The target is a protein containing a Crp-type helix-turn-helix domain; the sequence here may cover only one domain.

Target sequence: MQVTDIEERDANFHKMWLGHVLESLDMIGNQKIRVAMFIMNNVNSDNEFIMTYRIIAEKTGISLQTVSETMKALQESDFIKKIRNGYYRINPDVMFKGGKNKRMEILIRYREGE

Its site is a largely hydrophobic surface formed by helices and neighboring loops. A 67-residue minibinder meets it with three helices.

Starting binder: QSPLDYALKLLKKSLGSPDDIEIKIFAASFKFLAAINAGDEKKAEKAKKELERLVKEALKQKKEKQQ

Predicted complex (target, then binder):
């Protein structure tokens, strides 16, 4: 059993726990906040979020308009950059998992819009 | 001010939330995820405790509004 396997399982447990907490807050929650958290919970190991607005709306049960407004806010606040439709990079200065060399590689790509 | 704190400041303005508790919950949730992804157990525990406190407060506020 690899140390990385254990750490990945622990991270998944925390994400599931947070998901349950946010689900219980649905009656309180700002729908835009729900979209933003969904996005950040679905970032891959290369700091990418790969999903169209339509699929985000389908998976969250939140309107396409609210999804679009949230994505605009995330881009304007420099949380994410759009590479192309359905393909986004998360700002590694905001959130990143991995070693220093990979973080620097992704940061360069982010700043260049790749 | 950290890059995360700055980005959160701008995001709060863009989201336009009138409810301060919802903004605090978002910030704590994001800090928790960022800390987990970075492997920073100390920051993760701090963010988790703050999130738990805010969730309790938000649920209390919701009950008061429904009454």
């Amino acid at each position: 059993m690899q140390v990385t396997d254990i750490e990945e399982r622990d991270a998944n447990f925390h994400k599931m726990w947070l998901g349950h907490v946010l689900e219980s807050l649905d009656m309180i929650g700002n729908q835009k906040i729900r979209v933003a958290m969904f996005i950040m919970n679905n970032v891959n190991s290369d700091n990418e979020f790969i999903m169209t607005y339509r699929i985000i709306a389908e998976k969250t049960g939140i309107s396409l308009q609210t999804v679009s407004e949230t994505m605009k806010a995330l881009q304007e606040s420099d949380f994410i950059k759009k590479i192309r439709n359905g393909y986004y990079r998360i700002n590694p200065d905001v959130m990143f998992k991995g070693g220093k060399n990979k973080r620097m590689e992704i940061l360069i790509r982010y700043r260049e819009g790749e | 001010q950290s890059p995360l704190d700055y980005a959160l400041k701008l995001l709060k303005k863009s989201l336009g939330s009138p409810d301060d508790i919802e903004i605090k919950i978002f910030a704590a949730s994001f800090k928790f995820l960022a800390a987990i992804n970075a492997g920073d157990e100390k920051k993760a525990e701090k963010a988790k405790k703050e999130l738990e406190r805010l969730v309790k407060e938000a649920l209390k506020q919701k009950k008061e509004k429904q009454q």

Binder helix 1 lies near target Ala73 and Phe79, helix 2 crosses target Leu25, Met37 and Met40, and helix 3 runs from target Trp17 to Ile28. None of these binders has been made or assayed, so every structure and outcome is a prediction. Each round alters the working design, the best variant so far, and is compared with it.

## Round 1: Glu22→Asp

Glu22, in binder helix 2, rests against target Asn30. Shortening it to Asp is predicted to be helpful, and the variant becomes the working design. Asp22 only grazes target Ile28, Asn30 and Ile33. The same charge may sit more comfortably on a shorter side chain, but the contacts do not explain the gain.

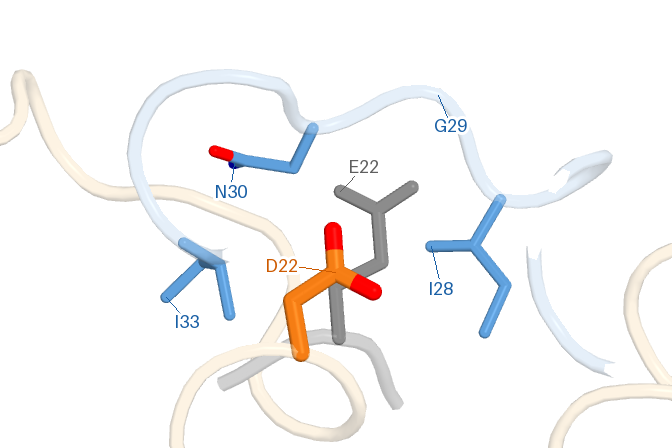
Binder Glu22→Asp, with the old side chain gray, the new one orange, and target Ile28, Asn30 and Ile33 blue. In every panel, a dashed line is a polar contact in that particular model; a bond that most other predictions lack is treated as absent in the text.

## Round 2: Phe30→Lys and Lys48→Trp

Binder Phe30, in helix 2, contacts target Met40, Phe79, Val94 and Met95, while binder Lys48, in helix 3, lies against target Trp17. The variant is predicted to bind far worse and is dropped. It cannot be placed reliably on the target. Burying a charge among hydrophobic residues is a plausible cause, though either replacement could be responsible.

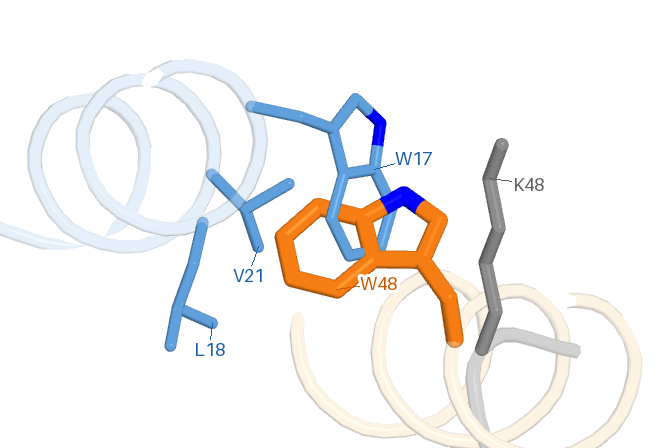
Binder Lys48→Trp, overlaid on the earlier design's pose, beside target Trp17, Leu18 and Val21.

## Round 3: Ile25→Val and Ala34→Phe

Both positions are in binder helix 2: Ile25 meets target Leu25, and Ala34 brushes target Met95. The calculation strongly disfavors the pair, so the working design stands. The new contacts are uncertain. Valine may leave a gap, or phenylalanine may crowd the target's loop.

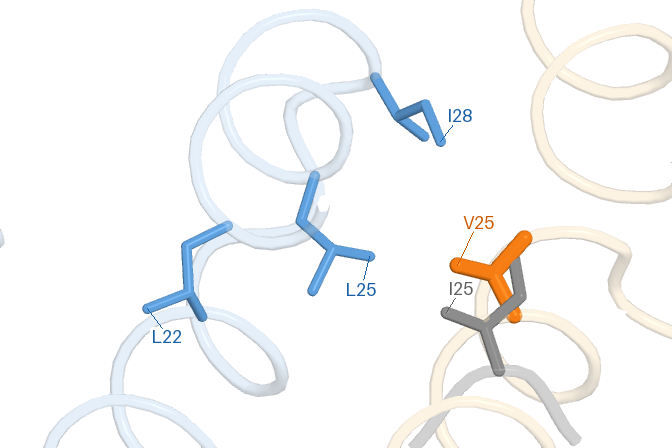
Binder Ile25→Val near target Leu22, Leu25 and Ile28.

## Round 4: Ile25→Phe

Binder Ile25, the partner of target Leu25, now changes alone. The result is a much poorer predicted binder and is set aside. No dependable bound arrangement emerges. Since both side chains are hydrophobic, the position probably depends on isoleucine's particular size and branched shape.

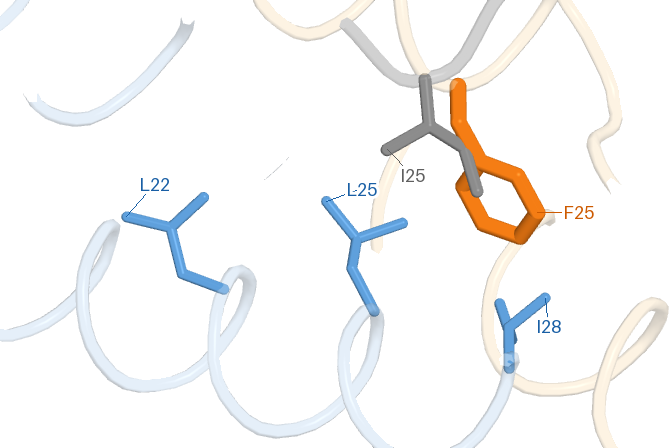
Binder Ile25→Phe with target Leu22, Leu25 and Ile28.

## Round 5: Leu33→Phe and Asn37→Gln

Further along helix 2, binder Leu33 touches target Leu18, Met40 and Asn41, and binder Asn37 touches target Lys97. This variant is predicted to bind worse and is not kept. Its placement is unresolved. Each replacement adds bulk while keeping similar chemistry, so room may be limited at one or both positions.

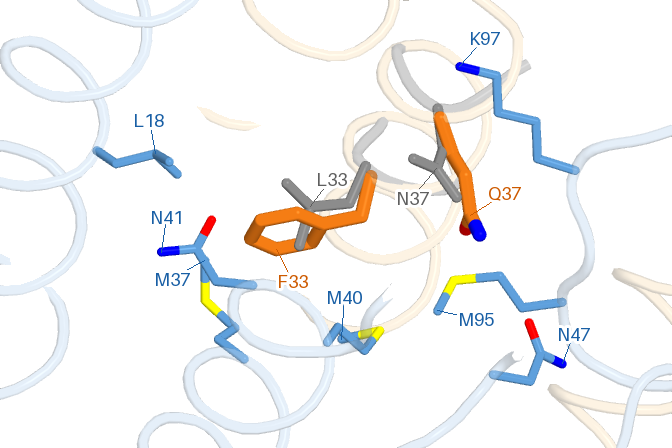
Binder Leu33→Phe and Asn37→Gln among target Leu18, Met40, Asn41 and Lys97.

## Round 6: Ile25→Gln and Asn37→Leu

Binder Ile25, against target Leu25, turns polar, while binder Asn37, against target Lys97, turns hydrophobic. The combination is predicted to be very harmful and is discarded. There is no trustworthy model of its contacts. An amide facing a leucine could be costly, as could losing hydrogen-bonding capacity beside the target's loop.

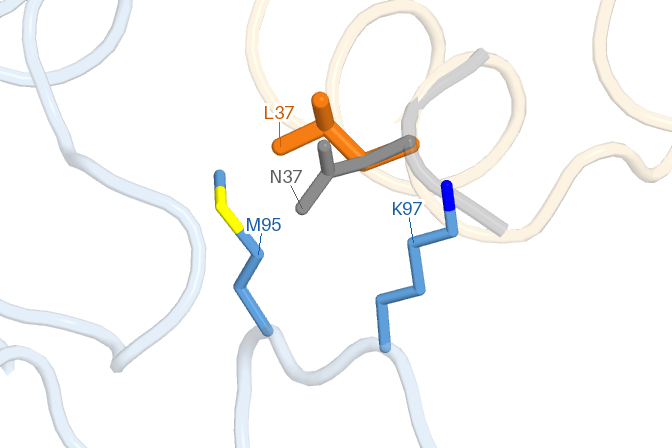
Binder Asn37→Leu, superimposed on the earlier design's pose, near target Met95 and Lys97.

## Round 7: Asp22→Met and Ile25→Trp

In helix 2, binder Asp22 skims target Ile28, Asn30 and Ile33, a turn away from binder Ile25 and its contact with target Leu25. Enlarging both is strongly disfavored by the calculation, and neither replacement is retained. The bound geometry is unclear. Tryptophan may fit poorly, as phenylalanine seems to in round 4; methionine's share is unknown.

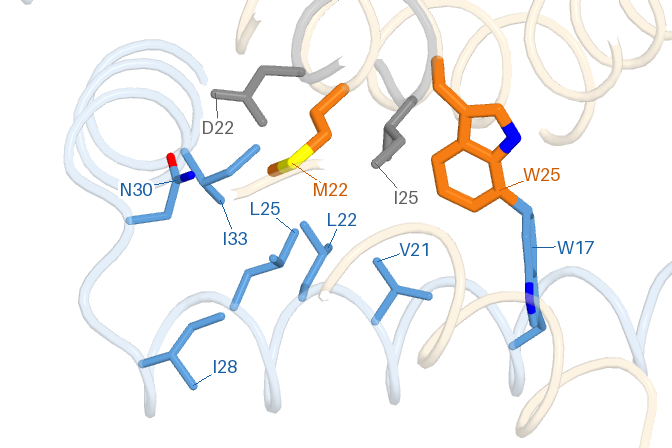
Binder Asp22→Met and Ile25→Trp beside target Leu25, Ile28, Asn30 and Ile33.

## Round 8: Leu11→Phe and Lys48→Gln

Binder Leu11, in helix 1, nestles among target Ala73, Leu74, Ser77 and Phe79, and binder Lys48 flanks target Trp17. Predicted binding is far worse, leaving the working design unchanged. With no reliable complex to inspect, the reasons are tentative: a ring may overfill the leucine's niche, or the target's tryptophan may prefer lysine's long, cationic side chain.

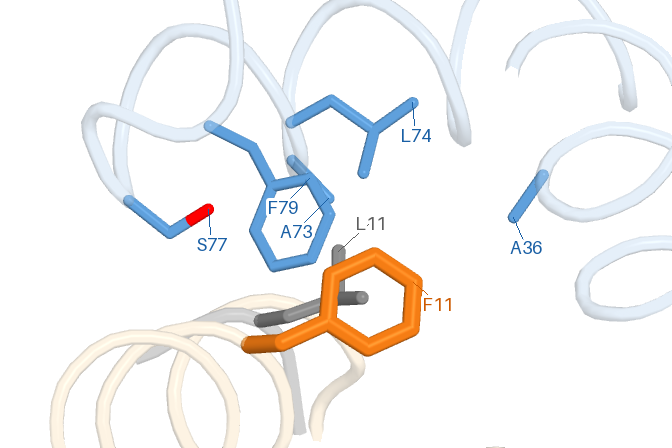
Binder Leu11→Phe among target Ala73, Leu74, Ser77 and Phe79.

## Round 9: Leu8→Phe and Ile25→Met

Binder Leu8, in helix 1, leans on target Phe79, and binder Ile25 on target Leu25. Replacing both gives a far poorer predicted binder, which is dropped. How it would sit is uncertain. Flexible methionine may not reproduce isoleucine's fit, although the added ring could also be at fault.

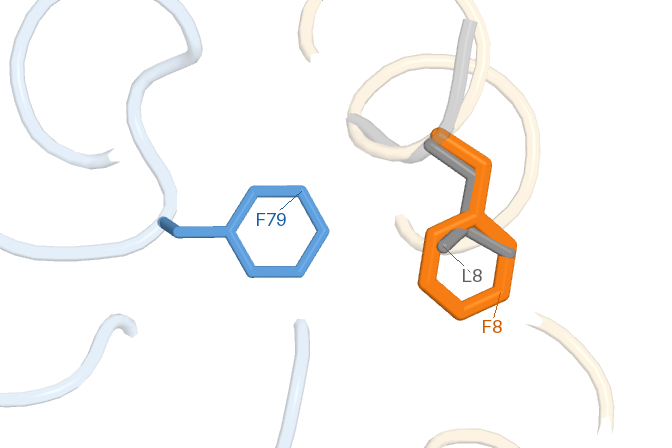
Binder Leu8→Phe next to target Phe79.

## Round 10: Ser14→Ala and Ala34→Asn

Binder Ser14, in helix 1, contacts target Ala73, and binder Ala34 lies just within reach of target Met95. The variant is predicted to bind far better, and both replacements enter the working design.

Binder Ala14 reaches target Leu74 as well as Ala73, while binder Asn34 only brushes target Met95. In helix 1, Tyr6 gains target Asp93 and Val94, and the Leu10 backbone hydrogen-bonds to target Ser77. Binder Pro3 leaves target Asp93, and binder Leu4 and Ala7 ease away from target Phe79. Alanine favors helices and may suit this nonpolar patch, but neither replacement can be credited alone.

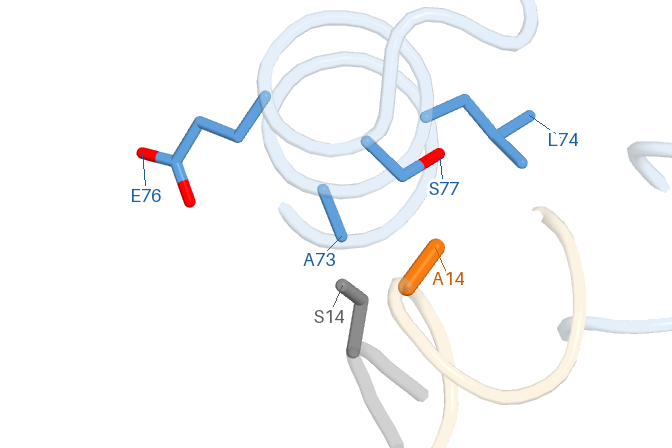
Binder Ser14→Ala facing target Ala73, Leu74, Glu76 and Ser77.

## Round 11: Leu11→Val and Phe26→Tyr

Binder Leu11 now touches target Ile33 and Phe79. Binder Phe26, in helix 2, touches both of those plus target Met37 and Met40. The pair is predicted to be very harmful and is not carried forward. Binder Val11 loses target Ile33 and binder Tyr26 loses target Phe79, although binder Asp22 gains a hydrogen bond to target Asn30. Looser packing or a buried hydroxyl could account for the decline.

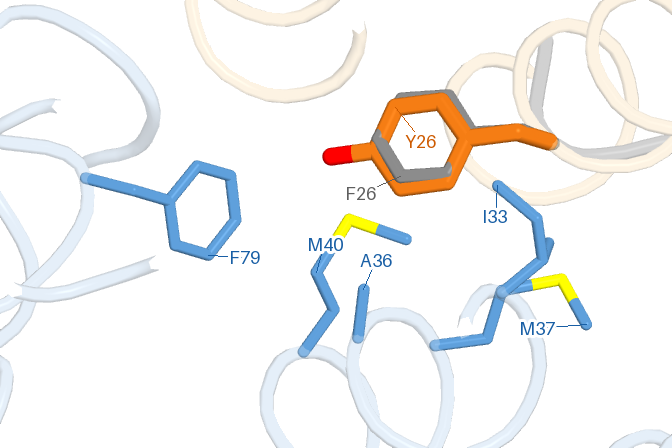
Binder Phe26→Tyr among target Ile33, Met37, Met40 and Phe79.

## Round 12: Leu51→Asn

Binder Leu51, in helix 3, sits against target Trp17 and Val21. With Asn the design is predicted to bind much worse, so Leu stays. Asn51 keeps target Trp17 but loses Val21. The binder also shifts, undoing the helix 1 rearrangement of round 10. A polar amide is probably a poor cover for this hydrophobic patch.

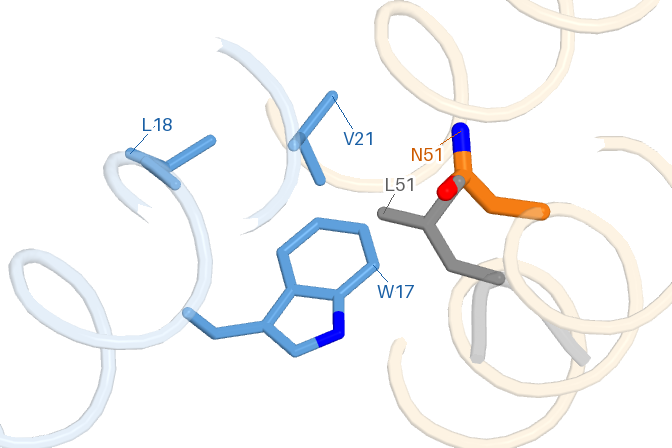
Binder Leu51→Asn beside target Trp17, Leu18 and Val21.

## Round 13: Tyr6→Phe

Binder Tyr6, early in helix 1, lies on target Asp93 and Val94. Removing its hydroxyl is predicted to be harmless but brings no clear gain, so the working design keeps Tyr. Phe6 meets the same target residues, suggesting that the hydroxyl contributes little.

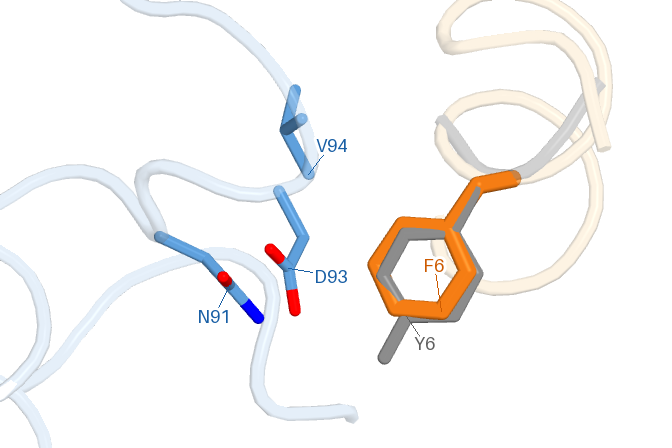
Binder Tyr6→Phe near target Asn91, Asp93 and Val94.

## Round 14: Leu10→Gly

Binder Leu10, in helix 1, contacts target Phe79 and makes a backbone hydrogen bond to target Ser77. Glycine is heavily disfavored by the calculation and is not adopted. Gly10 retains only a glancing contact with target Ser77, and binder Tyr6 and Lys13 lose contacts as binder Pro3, Leu4 and Ala7 regain theirs. The likely costs are lost hydrophobic surface and a less stable helix.

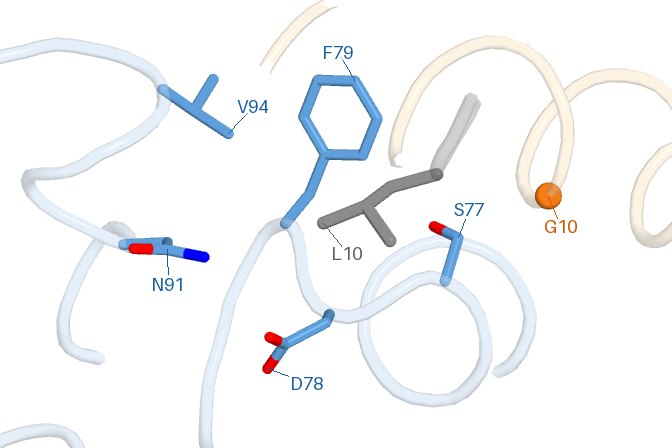
Binder Leu10→Gly with target Ser77, Asp78 and Phe79.

## Round 15: Ala7→Leu and Ala14→Tyr

In binder helix 1, Ala7 lightly meets target Phe79 and Val94, and Ala14 fits against target Ala73 and Leu74. Enlarging them yields a much poorer predicted binder, so both alanines remain. The complex cannot be modelled with confidence. Either bulky side chain might push the helix off the target.

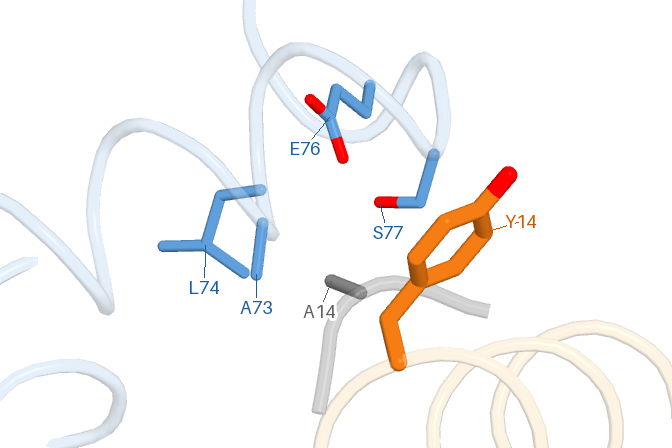
Binder Ala14→Tyr beside target Ala73, Leu74, Glu76 and Ser77.

## Round 16: Phe30→Met

In the working design, binder Phe30 contacts target Met40 and Val94. The Met variant is predicted to bind better and becomes the working design. Binder Met30 touches target Met40, Phe79 and Met95. Binder Pro3 returns to target Asp93, and binder Leu4 and Ala7 to target Phe79, while the binder's Tyr6 contacts and Leu10 hydrogen bond disappear. A flexible yet uncharged side chain may follow this hydrophobic surface more closely than a rigid ring.

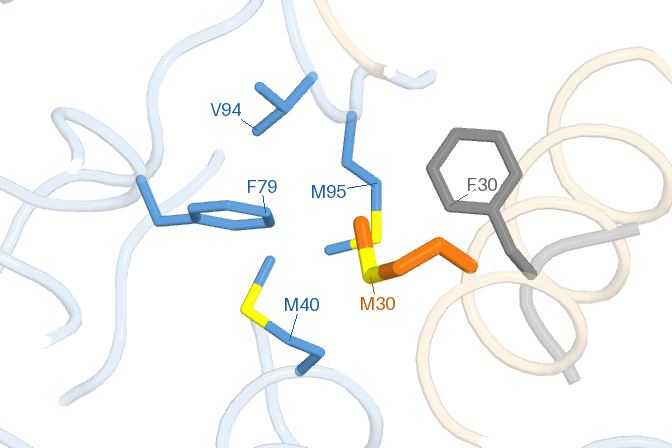
Binder Phe30→Met among target Met40, Phe79, Val94 and Met95.

## The resulting design

The best of the series carries Ser14→Ala, Glu22→Asp, Phe30→Met and Ala34→Asn. It is predicted to bind far better than the start, with a confidently modelled interface.

Final binder: QSPLDYALKLLKKALGSPDDIDIKIFAASMKFLNAINAGDEKKAEKAKKELERLVKEALKQKKEKQQ

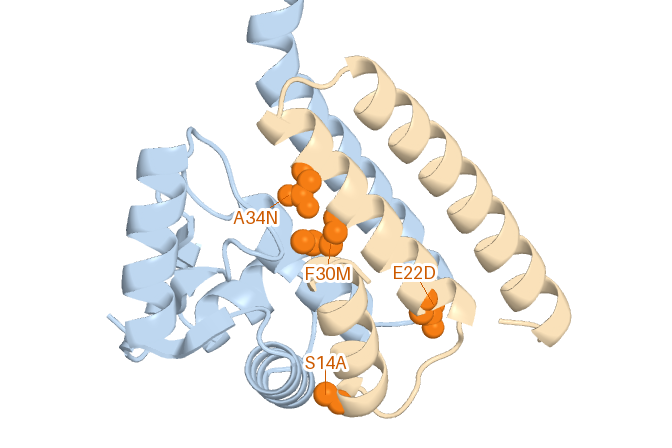
The whole final complex, with the target pale blue, the binder pale orange, and side chains that differ from the start as orange spheres.

The predictions favor a closely fitted hydrophobic face centered on binder helix 2. There, Ile25 meets target Leu25 and Met37, while binder Phe26, Met30 and Leu33 gather around target Met40. Polar residues suit the ends of that face: binder Asp22 lies by target Asn30, and binder Asn34 and Asn37 hydrogen-bond to the backbones of target Val94 and Phe96, respectively.

On binder helix 1, the favored pattern is leucine at positions 8, 10 and 11, around target Ser77 and Phe79, with small alanines at 7 and 14. On helix 3, it is hydrophobic Leu51 against target Trp17 and Val21, with binder Lys48 alongside.

The clearest things to avoid in the binder, each computed alone, are phenylalanine at 25, asparagine at 51 and glycine at 10. Paired replacements argue less directly against other substitutes for Ile25, resizing Leu11, a hydroxyl at 26, a charge at 30, and added rings at 8, 14, 33 or 34. Overall, the predictions favor side chains matched in shape to this surface over ones that simply add hydrophobic bulk.